# Computational sequence variants of an antibody Fv against a ferredoxin oxidoreductase delta subunit

The target was the delta subunit of a pyruvate:ferredoxin oxidoreductase or related 2-oxoacid:ferredoxin oxidoreductase from Burkholderiales, possibly a single domain of it. Its cysteine motifs are typical of proteins that hold iron-sulfur clusters. The binder was an antibody Fv, numbered sequentially along each chain as shown rather than by an antibody scheme.

Target sequence: MTAPRKALPVIDPQRCTGCGWCVGVCPPHVLSLQVKAGARFGPKRSVLHDAPGCTGCALCAVRCPFDAIRMVRTAT

Starting design: VH: EVQLVESGGGLVQPGGSLRLSCAASGFTFSNYWIHWVRQSPGKGLEWVARILPKFGSTRYADSVKGRFTISADTSKNTAYLQMNSLRAEDTAIYYCSREDYSYGGAFLYWGQGTLVTVSS VL: DIQMTQSPILLSASVGDRVTITCRASQDIYDLLAWYQQRTNGSPRLLIYSADTLQSGVPSRFSGSRSGTDFTLTISSLQPEDEADYYCQQLSTNSDTFGAGTKVEIK

Predicted structure:
């Protein structure tokens, strides 16, 4: 696969409830639930922890029950 | 093993109301997006609405927003489609289906359908 | 809403022919496209998901491909039991739009 990535998921922390749906549906498992960086406590939100592993399939975004994820192409 | 059985179709006048049921078995009902898809002779398949019962999240086609309501009763493993302000163009066979995220969100399981006829 | 333009509307071919059905999306839908077969008096049957992945139990003469926003279902050697209606479905938005369908007839 030599084509550049088409899009990566971007999570809106205001809409994300930390429900874990996207983590379960992601085939390469590049999303996880994490507290804010630097925090030990607080609400968990979905985070793209393995951007290179993402295939850009958009399944996480289109099936998020809370519409918290958009697919965004990364400019070079 | 997975089964979806639609019911509640019938003949109704324009402006009337009807409630469809989709009885599910053979899977954990609350963990799947359940869809309604309708089919008419001139228009083929048309997606209508979906619900994820675990979170109560719903989505609707523009053609039915404000007139149709999808709901679910997890204690009965049943999804419902309440159809109000019915029009002639709502005449169709109504299917319920279950999407599978292991199959890219495609609809692997479909019911047999229930016929709704909206006619004067 | 995304428009899915499916062509042809009607396809008449002989047993053994290679046939192709095309769906064009009005915008990027990624690989979120499925193909369904519906025989007379039947419910739709999933053939292809994620644009090019063959569903279990579907004959290998069926295949799917993508070029940009153009998606193709191919039957490499048409069989009598393939006479049916075929639909594409996009899954990339909050509404799941189907193509208008293609009727495949055996000459």
């Amino acid at each position: 696969m030599t084509a550049p990535r088409k899009a990566l998921p971007v999570i809106d922390p205001q809409r994300c409830t930390g429900c874990g749906w996207c983590v379960g549906v992601c085939p390469p498992h590049v999303l996880s639930l994490q507290v804010k960086a630097g925090a030990r406590f607080g609400p968990k939100r979905s985070v793209l922890h393995d951007a290179p592993g993402c295939t850009g399939c958009a399944l996480c975004a289109v099936r998020c029950p809370f519409d918290a994820i958009r697919m965004v192409r990364t400019a070079t | 093993e997975v089964q979806l059985v639609e019911s509640g179709g019938g003949l109704v006048q324009p402006g009337g109301s009807l409630r469809l049921s989709c009885a599910a078995s053979g899977f954990t009902f609350s963990n799947y997006w359940i869809h309604w898809v309708r089919q008419s002779p001139g228009k083929g398949l048309e997606w209508v609405a979906r619900i994820l019962p675990k979170f109560g999240s719903t989505r609707y086609a523009d053609s039915v927003k404000g007139r149709f309501t999808i709901s679910a009763d997890t204690s009965k493993n049943t999804a419902y489609l309440q159809m109000n302000s019915l029009r002639a163009e709502d005449t169709a066979i109504y299917y319920c289906s279950r999407e599978d995220y292991s199959y890219g969100g495609a609809f692997l399981y479909w019911g047999q359908g229930t016929l709704v006829t909206v006619s004067s | 809403d995304i428009q899915m333009t499916q062509s042809p509307i009607l396809l008449s071919a002989s047993v053994g022919d290679r046939v192709t059905i095309t769906c064009r999306a009005s915008q990027d839908i990624y690989d979120l496209l499925a193909w369904y077969q519906q025989r007379t008096n039947g419910s739709p049957r999933l053939l292809i998901y994620s644009a090019d992945t063959l569903q279990s139990g579907v004959p290998s003469r069926f295949s799917g491909s993508r070029s940009g926003t153009d998606f193709t279902l191919t039957i490499s050697s048409l069989q009598p039991e393939d006479e049916a209606d075929y639909y594409c479905q996009q899954l990339s938005t909050n509404s799941d739009t189907f193509g208008a369908g293609t009727k495949v007839e055996i000459k």

The modelled site centred on target Arg63, with Cys64, Pro65, Phe66 and Asp67 on one side and Ala58, Leu59 and Val62 on the other. Target Trp21 and Val25 added greasy surface, and Met71 and Arg73 formed a further edge. In the starting design, heavy-chain Glu99 and light-chain Asp96 paired with target Arg63, heavy-chain Arg59 with target Asp67, and light-chain Asp28 with target Arg73. Heavy-chain Leu52 and Phe55 lay against the Trp21, Pro65 and Phe66 region.

All structures were computed models, and whether a replacement strengthened, weakened or preserved binding was likewise a computed judgement, not a measurement.

## 1. Light-chain Asn94 to Arg

The first variant carried one replacement in CDR-L3, light-chain Asn94 to Arg, and its predicted binding was essentially unchanged. The starting design therefore remained the current lead. Asn94 had made only slight contact with target Val62 and Asp67, and Arg94 settled into no lasting contact at all. The likely reason is that there was little at this position to lose.

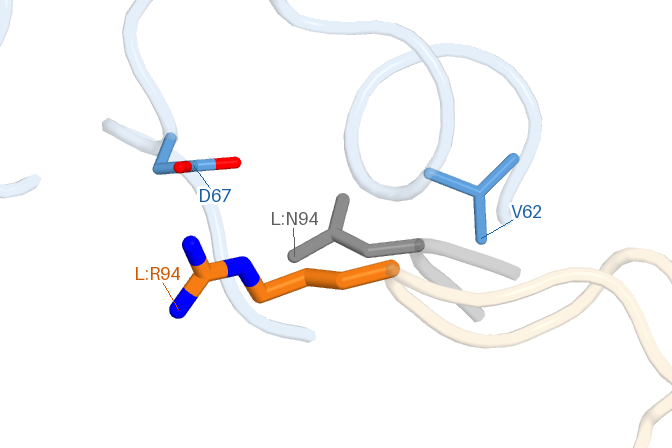
Close-up of light-chain Asn94 to Arg, with the old side chain gray, the new one orange, and target Val62 and Asp67 blue. Here and below, any dashes link polar atoms that lie close in one sampled model; only those that persist from model to model count as bonds in the text.

## 2. Heavy-chain Asn31 to Gly, Arg59 to Ile and Gly104 to Thr, with light-chain Tyr30 to Phe

This variant combined heavy-chain Asn31 to Gly (CDR-H1), Arg59 to Ile (CDR-H2) and Gly104 to Thr (CDR-H3) with light-chain Tyr30 to Phe (CDR-L1). Together they gave weaker predicted binding, so the current lead was kept. Arg59 had formed a salt bridge with target Asp67 and hydrogen bonds to the backbone of Cys64 and Pro65; Ile59 kept no steady contact. Phe30 still lay against target Ala58 and Met71 and also reached Ala7 and Arg73, while positions 31 and 104 touched the target only lightly throughout. The loss of charge at position 59 is a plausible cause, but the group does not isolate it.

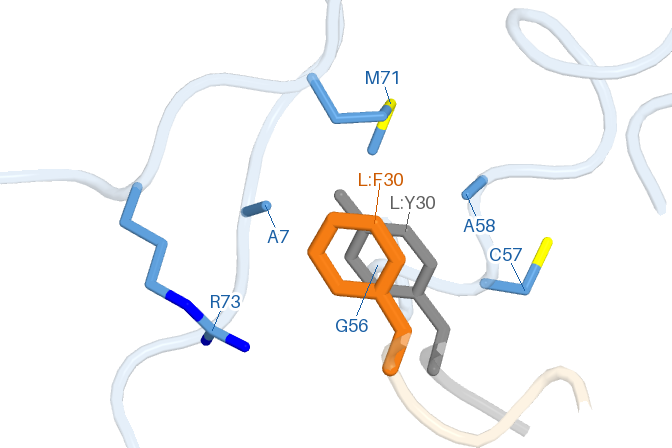
Close-up of light-chain Tyr30 to Phe, with target Ala7, Gly56, Cys57, Ala58, Met71 and Arg73.

## 3. Heavy-chain Gly105 to Ala

Here heavy-chain Gly105, in CDR-H3, became Ala. The modelled interaction got stronger, and this variant became the current lead. The replacement added a single methyl group, yet both residues made the same light contact with target Leu59 and Arg63. The contacts do not explain the gain.

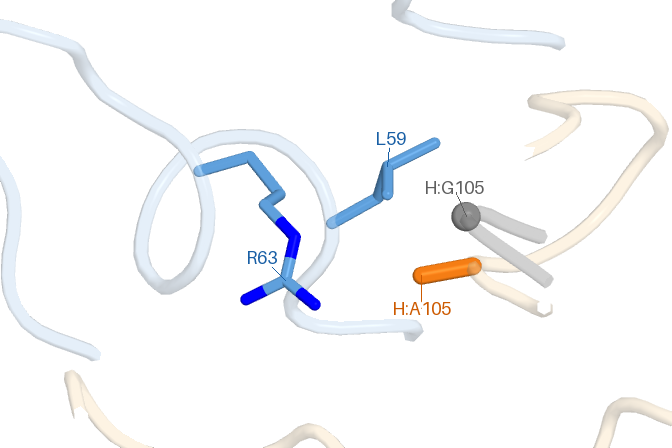
Close-up of heavy-chain Gly105 to Ala, with target Leu59 and Arg63.

## 4. Heavy-chain Ser57 to Asn

Replacement of heavy-chain Ser57 by Asn, in CDR-H2, produced a variant with weaker predicted binding than the current lead, which stayed in place. Both side chains rested on target Pro65 and hydrogen-bonded to its backbone. The difference appeared next door, where heavy-chain Arg59 lost its hydrogen bond to the backbone of target Cys64. Asn is larger than Ser, so it may have disturbed this neighbour.

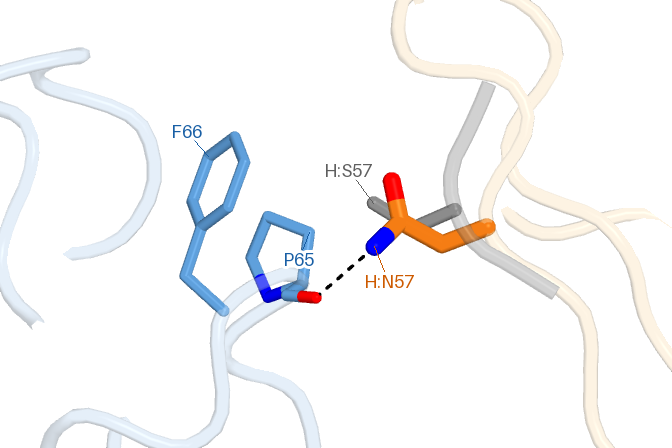
Close-up of heavy-chain Ser57 to Asn, with target Pro65 and Phe66.

## 5. Light-chain Asp96 to Tyr

In CDR-L3, light-chain Asp96 was changed to Tyr, and predicted binding was weaker; the current lead did not change. Asp96 had formed a salt bridge with target Arg63. Tyr96 stacked against that arginine and hydrogen-bonded to it, but it carried no negative charge to match the arginine's positive one, which probably mattered. Light-chain Tyr30 gained contacts with target Gly56 and Cys57. Against that, polar contacts made by heavy-chain Trp33 and Arg59 and by light-chain Asp28 disappeared.

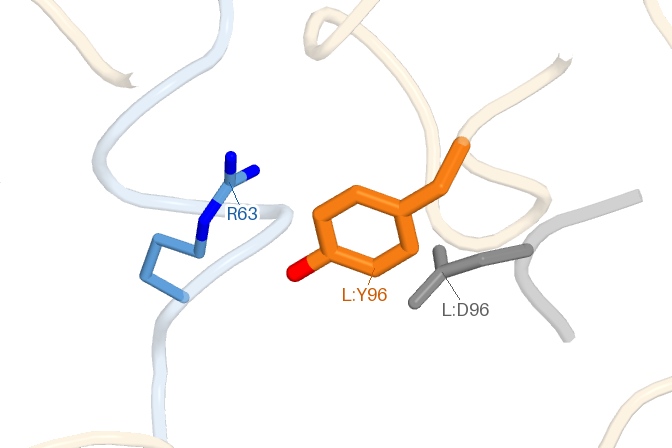
Close-up of light-chain Asp96 to Tyr, with target Arg63.

## 6. Light-chain Ser92 to Trp

Light-chain Ser92, also in CDR-L3, was replaced by Trp. The modelled interaction held level with the current lead, which was retained. Ser92 had only grazed target Val62, whereas Trp92 covered target Ala7 and Met71. In exchange, light-chain Tyr30 left Ala58 and Met71, and light-chain Leu32 left Val62. The large new ring seems to have displaced about as much as it added.

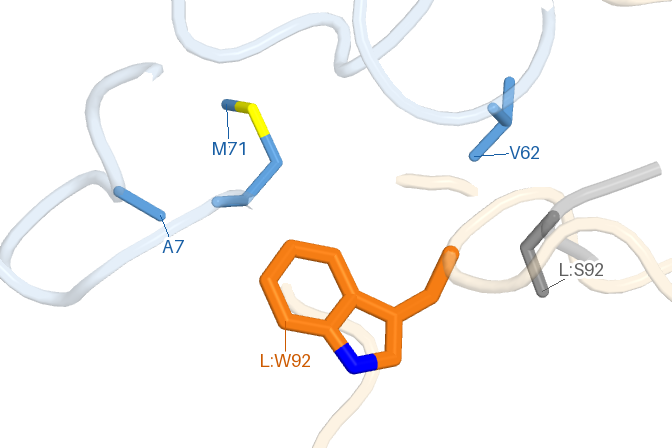
Close-up of light-chain Ser92 to Trp, with target Ala7, Val62 and Met71.

## 7. Heavy-chain Trp33 to Phe

The replacement of heavy-chain Trp33 by Phe, in CDR-H1, left predicted binding weaker, and the current lead stood. Trp33 had lain against target Trp21, Arg63 and Pro65 and had hydrogen-bonded to the backbone of Arg63. Phe33 kept Trp21 and Arg63 but lost both Pro65 and the hydrogen bond. Phe is aromatic but has no polar group in its side chain, a likely reason for the decline.

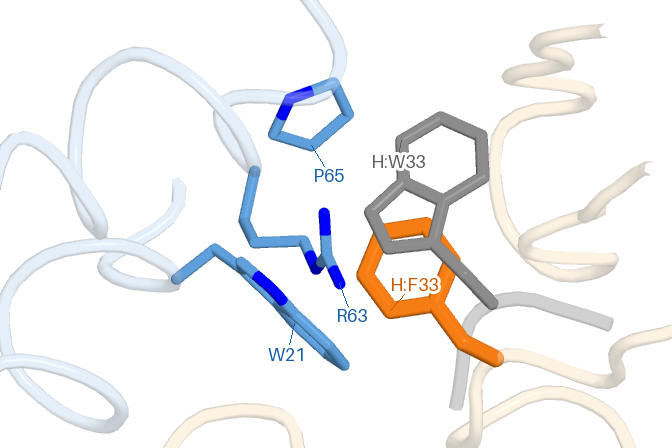
Close-up of heavy-chain Trp33 to Phe, with target Trp21, Arg63 and Pro65.

## 8. Light-chain Leu91 to Gly

With light-chain Leu91 of CDR-L3 cut back to Gly, predicted binding was about equal to that of the current lead, which was not replaced. Either residue made only passing contact with target Val62 and Arg63. Light-chain Asn94 gained a hydrogen bond to target Asp67. The leucine side chain apparently contributed little here.

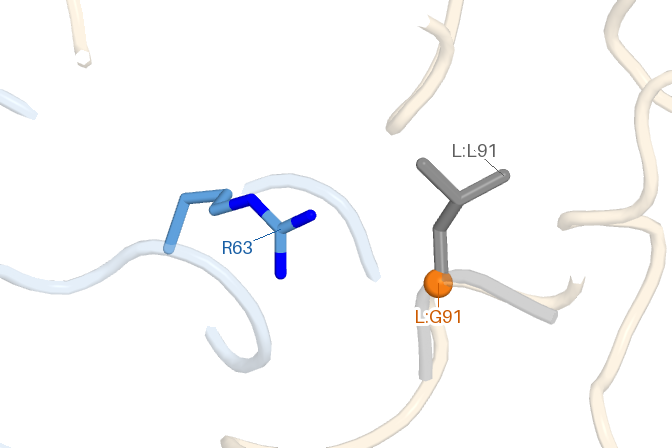
Close-up of light-chain Leu91 to Gly, with target Arg63.

## 9. Heavy-chain Tyr101 to Ser

This variant exchanged heavy-chain Tyr101, in CDR-H3, for Ser. Stronger predicted binding resulted, and it became the current lead, carrying Ala105 and Ser101 together. Tyr101 had rested on target Trp21, while Ser101 sat against target Val25. Heavy-chain Trp33 also lost its hydrogen bond to the backbone of Arg63. These contacts do not account for the gain, though they suggest that a bulky ring was not needed at position 101.

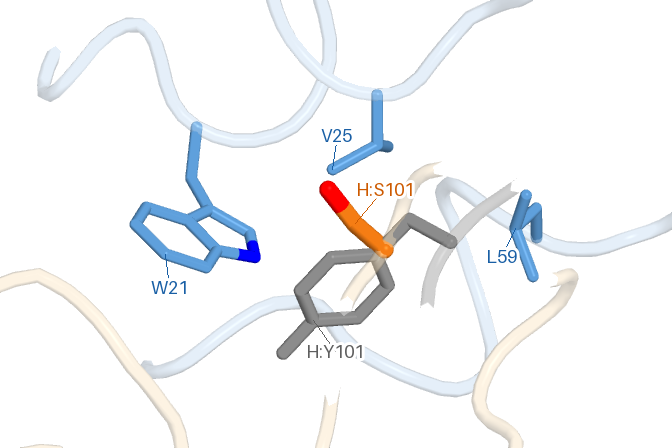
Close-up of heavy-chain Tyr101 to Ser, with target Trp21, Val25 and Leu59.

## 10. Heavy-chain Ser57 to Asn, on the new background

Ser57 to Asn in the heavy chain was tried again, now alongside Ser101. Predicted binding was again weaker, and the current lead was unchanged. Asn57 reproduced the contacts of Ser57 with target Pro65. Around it, heavy-chain Trp33 came away from Pro65 and Arg59 lost its hydrogen bond to the backbone of Cys64. As before, the larger side chain may have unsettled its neighbours.

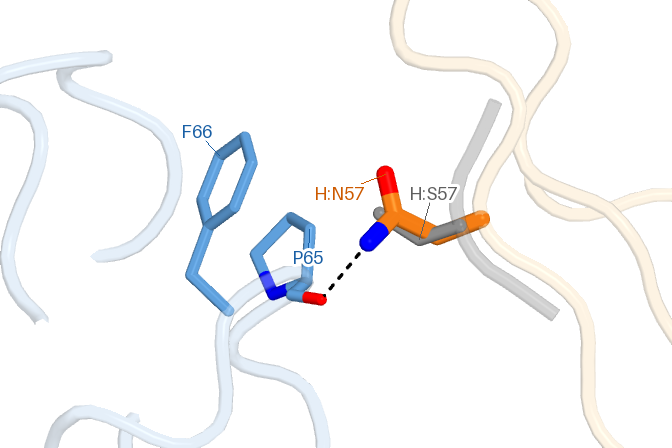
Close-up of heavy-chain Ser57 to Asn on the later background, with target Pro65 and Phe66.

## 11. Heavy-chain Arg59 to Asn and Glu99 to Ser, with light-chain Asp28 to Lys and Tyr30 to Ala

Four replacements were combined: heavy-chain Arg59 to Asn and Glu99 to Ser, and light-chain Asp28 to Lys and Tyr30 to Ala. Predicted binding was far weaker, and the current lead was kept. The model gave no reliable placement for this variant, so its new contacts cannot be described. In the current lead, these positions had supplied salt bridges to target Asp67, Arg63 and Arg73, plus the tyrosine's contact with Ala58 and Met71. Losing that much matched charge at once probably hurt, but no single replacement can be blamed.

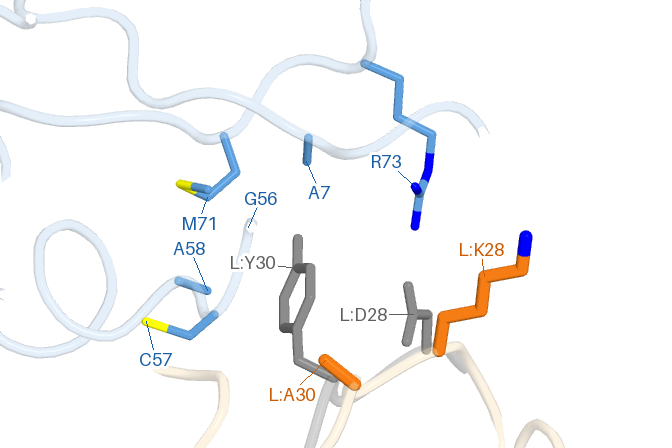
Light-chain Tyr30 to Ala and Asp28 to Lys laid onto the earlier design's pose, with target Ala7, Gly56, Cys57, Ala58, Met71 and Arg73.

## 12. Heavy-chain Arg59 to Glu

A single replacement in CDR-H2, heavy-chain Arg59 to Glu, made the modelled interaction much weaker, and the current lead remained. Arg59 had paired with target Asp67 and hydrogen-bonded to the backbone of Cys64 and Pro65. Again no trustworthy pose was obtained. Glu would place a negative charge where the target already has one, so repulsion is the likely explanation.

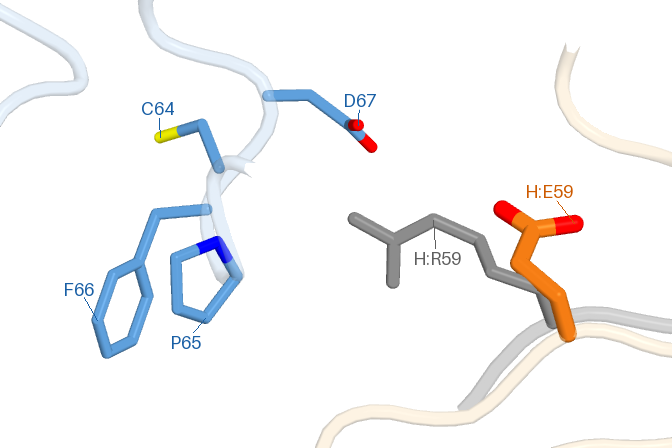
Close-up of heavy-chain Arg59 to Glu, with target Cys64, Pro65, Phe66 and Asp67.

## 13. Heavy-chain Phe55 to Tyr, Ser101 to Asp, Ala106 to Ser and Leu108 to Asp

This variant held four heavy-chain replacements, Phe55 to Tyr in CDR-H2 and Ser101 to Asp, Ala106 to Ser and Leu108 to Asp in CDR-H3. As a set they weakened predicted binding, leaving the current lead in place. Tyr55 kept the contacts of Phe55 with target Cys19, Pro65 and Phe66. Asp101 touched Trp21 as well as Val25, and positions 106 and 108 had no steady contact before or after. A charge beside greasy Val25 may have been unfavourable, but the separate effects are unresolved.

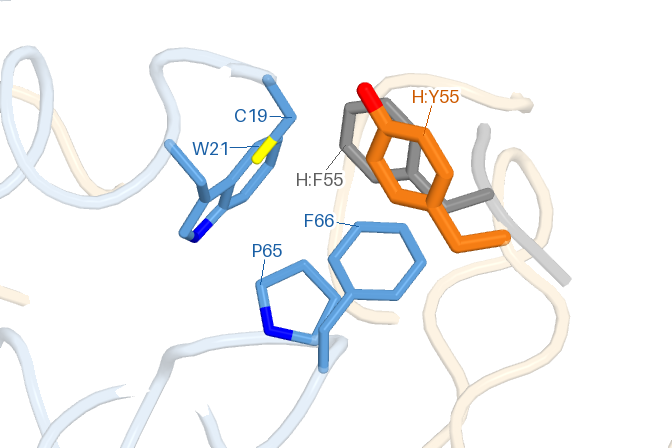
Close-up of heavy-chain Phe55 to Tyr, with target Cys19, Trp21, Pro65 and Phe66.

## 14. Light-chain Tyr30 to Leu

Light-chain Tyr30, in CDR-L1, was replaced by Leu, giving weaker predicted binding and no change of current lead. Tyr30 had lain against target Ala58 and Met71. Leu30 made only glancing contact with Gly56, Ala58 and Arg73. Leu is greasy but smaller and lacks an aromatic ring, which probably explains the poorer cover.

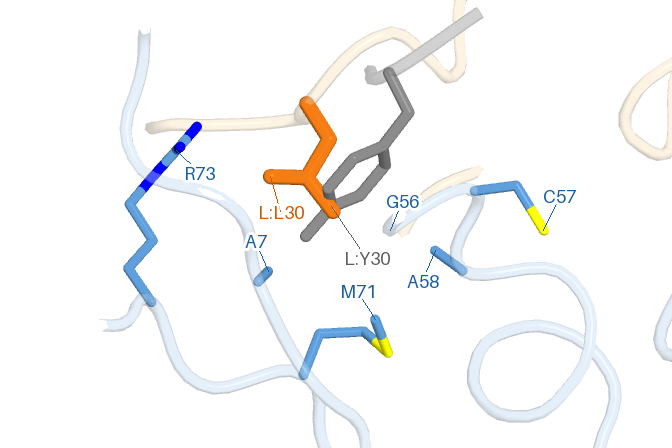
Close-up of light-chain Tyr30 to Leu, with target Ala7, Gly56, Cys57, Ala58, Met71 and Arg73.

## 15. Heavy-chain Trp33 to Tyr and Ser57 to Asn, with light-chain Thr53 to Asn and Leu91 to Phe

The last variant joined heavy-chain Trp33 to Tyr and Ser57 to Asn with light-chain Thr53 to Asn (CDR-L2) and Leu91 to Phe. Predicted binding was stronger, and the variant became the current lead. Trp33 had rested on target Arg63 and Pro65; Tyr33 lay against Trp21 and Arg63 and hydrogen-bonded to the backbone of Arg63. Asn57 stayed on Pro65 without its hydrogen bond, and Arg59 lost the one to the backbone of Cys64. Position 53 remained out of contact and position 91 made only light contact, while the backbone of light-chain Ser92 gained a hydrogen bond to Arg63. Tyr33, both aromatic and polar, may have helped, but the gain belongs to the group.

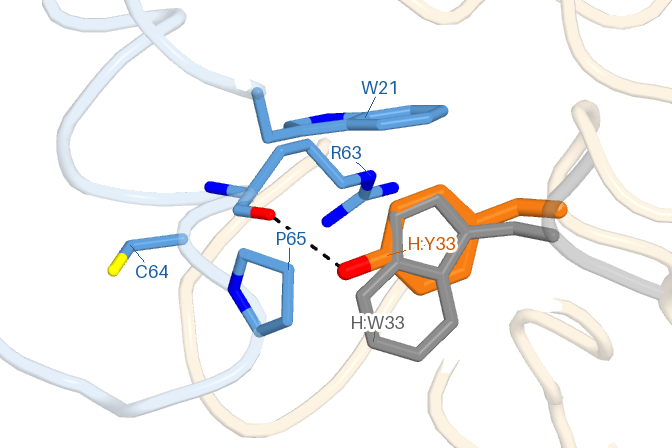
Close-up of heavy-chain Trp33 to Tyr, with target Trp21, Arg63, Cys64 and Pro65.

## Final design

The variant from section 15 was the overall best, with far stronger predicted binding than the starting design and a confidently modelled interface. It carried heavy-chain Tyr33, Asn57, Ser101 and Ala105 and light-chain Asn53 and Phe91.

Final design: VH: EVQLVESGGGLVQPGGSLRLSCAASGFTFSNYYIHWVRQSPGKGLEWVARILPKFGNTRYADSVKGRFTISADTSKNTAYLQMNSLRAEDTAIYYCSREDSSYGAAFLYWGQGTLVTVSS VL: DIQMTQSPILLSASVGDRVTITCRASQDIYDLLAWYQQRTNGSPRLLIYSADNLQSGVPSRFSGSRSGTDFTLTISSLQPEDEADYYCQQFSTNSDTFGAGTKVEIK

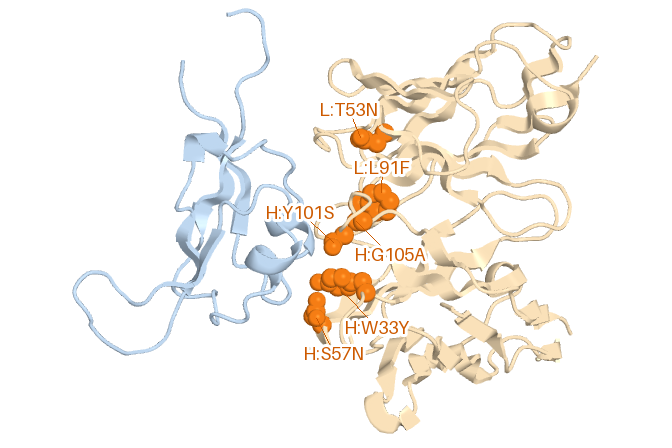
The whole final complex, with the target pale blue, the binder pale orange, and side chains that differ from the start shown as orange spheres.

## What this target wants from a binder

The predictions favored matched charge above all. Heavy-chain position 59 called for Arg, facing target Asp67: Glu alone was far worse, and Ile and Asn appeared only in weaker groups. Light-chain position 96 favored Asp over Tyr opposite target Arg63. Heavy-chain Glu99 and light-chain Asp28 also formed salt bridges, but were changed only within one failing group, so their individual worth is unproven.

Aromatic side chains suited two places. At heavy-chain position 33, Phe was weaker than Trp, while Tyr appeared in a stronger group, which hints that a ring with a polar group is best. At light-chain position 30, Tyr outperformed Leu; Phe and Ala were tested only in weaker groups.

In CDR-H3, Ser was favored over Tyr at position 101 and Ala over Gly at 105, for reasons the contacts leave open. Asp at 101 is best avoided, with the caution that it was tested in a group. At heavy-chain position 57, Asn alone was weaker on two backgrounds, yet was accommodated in the final combination, so it should be judged with its neighbours.

Light-chain positions 91, 92 and 94 tolerated the single changes tried and offer room for variation. The main things to avoid are reversing the charge opposite Asp67, removing the acid opposite Arg63, and replacing the light-chain Tyr30 ring with a smaller greasy side chain.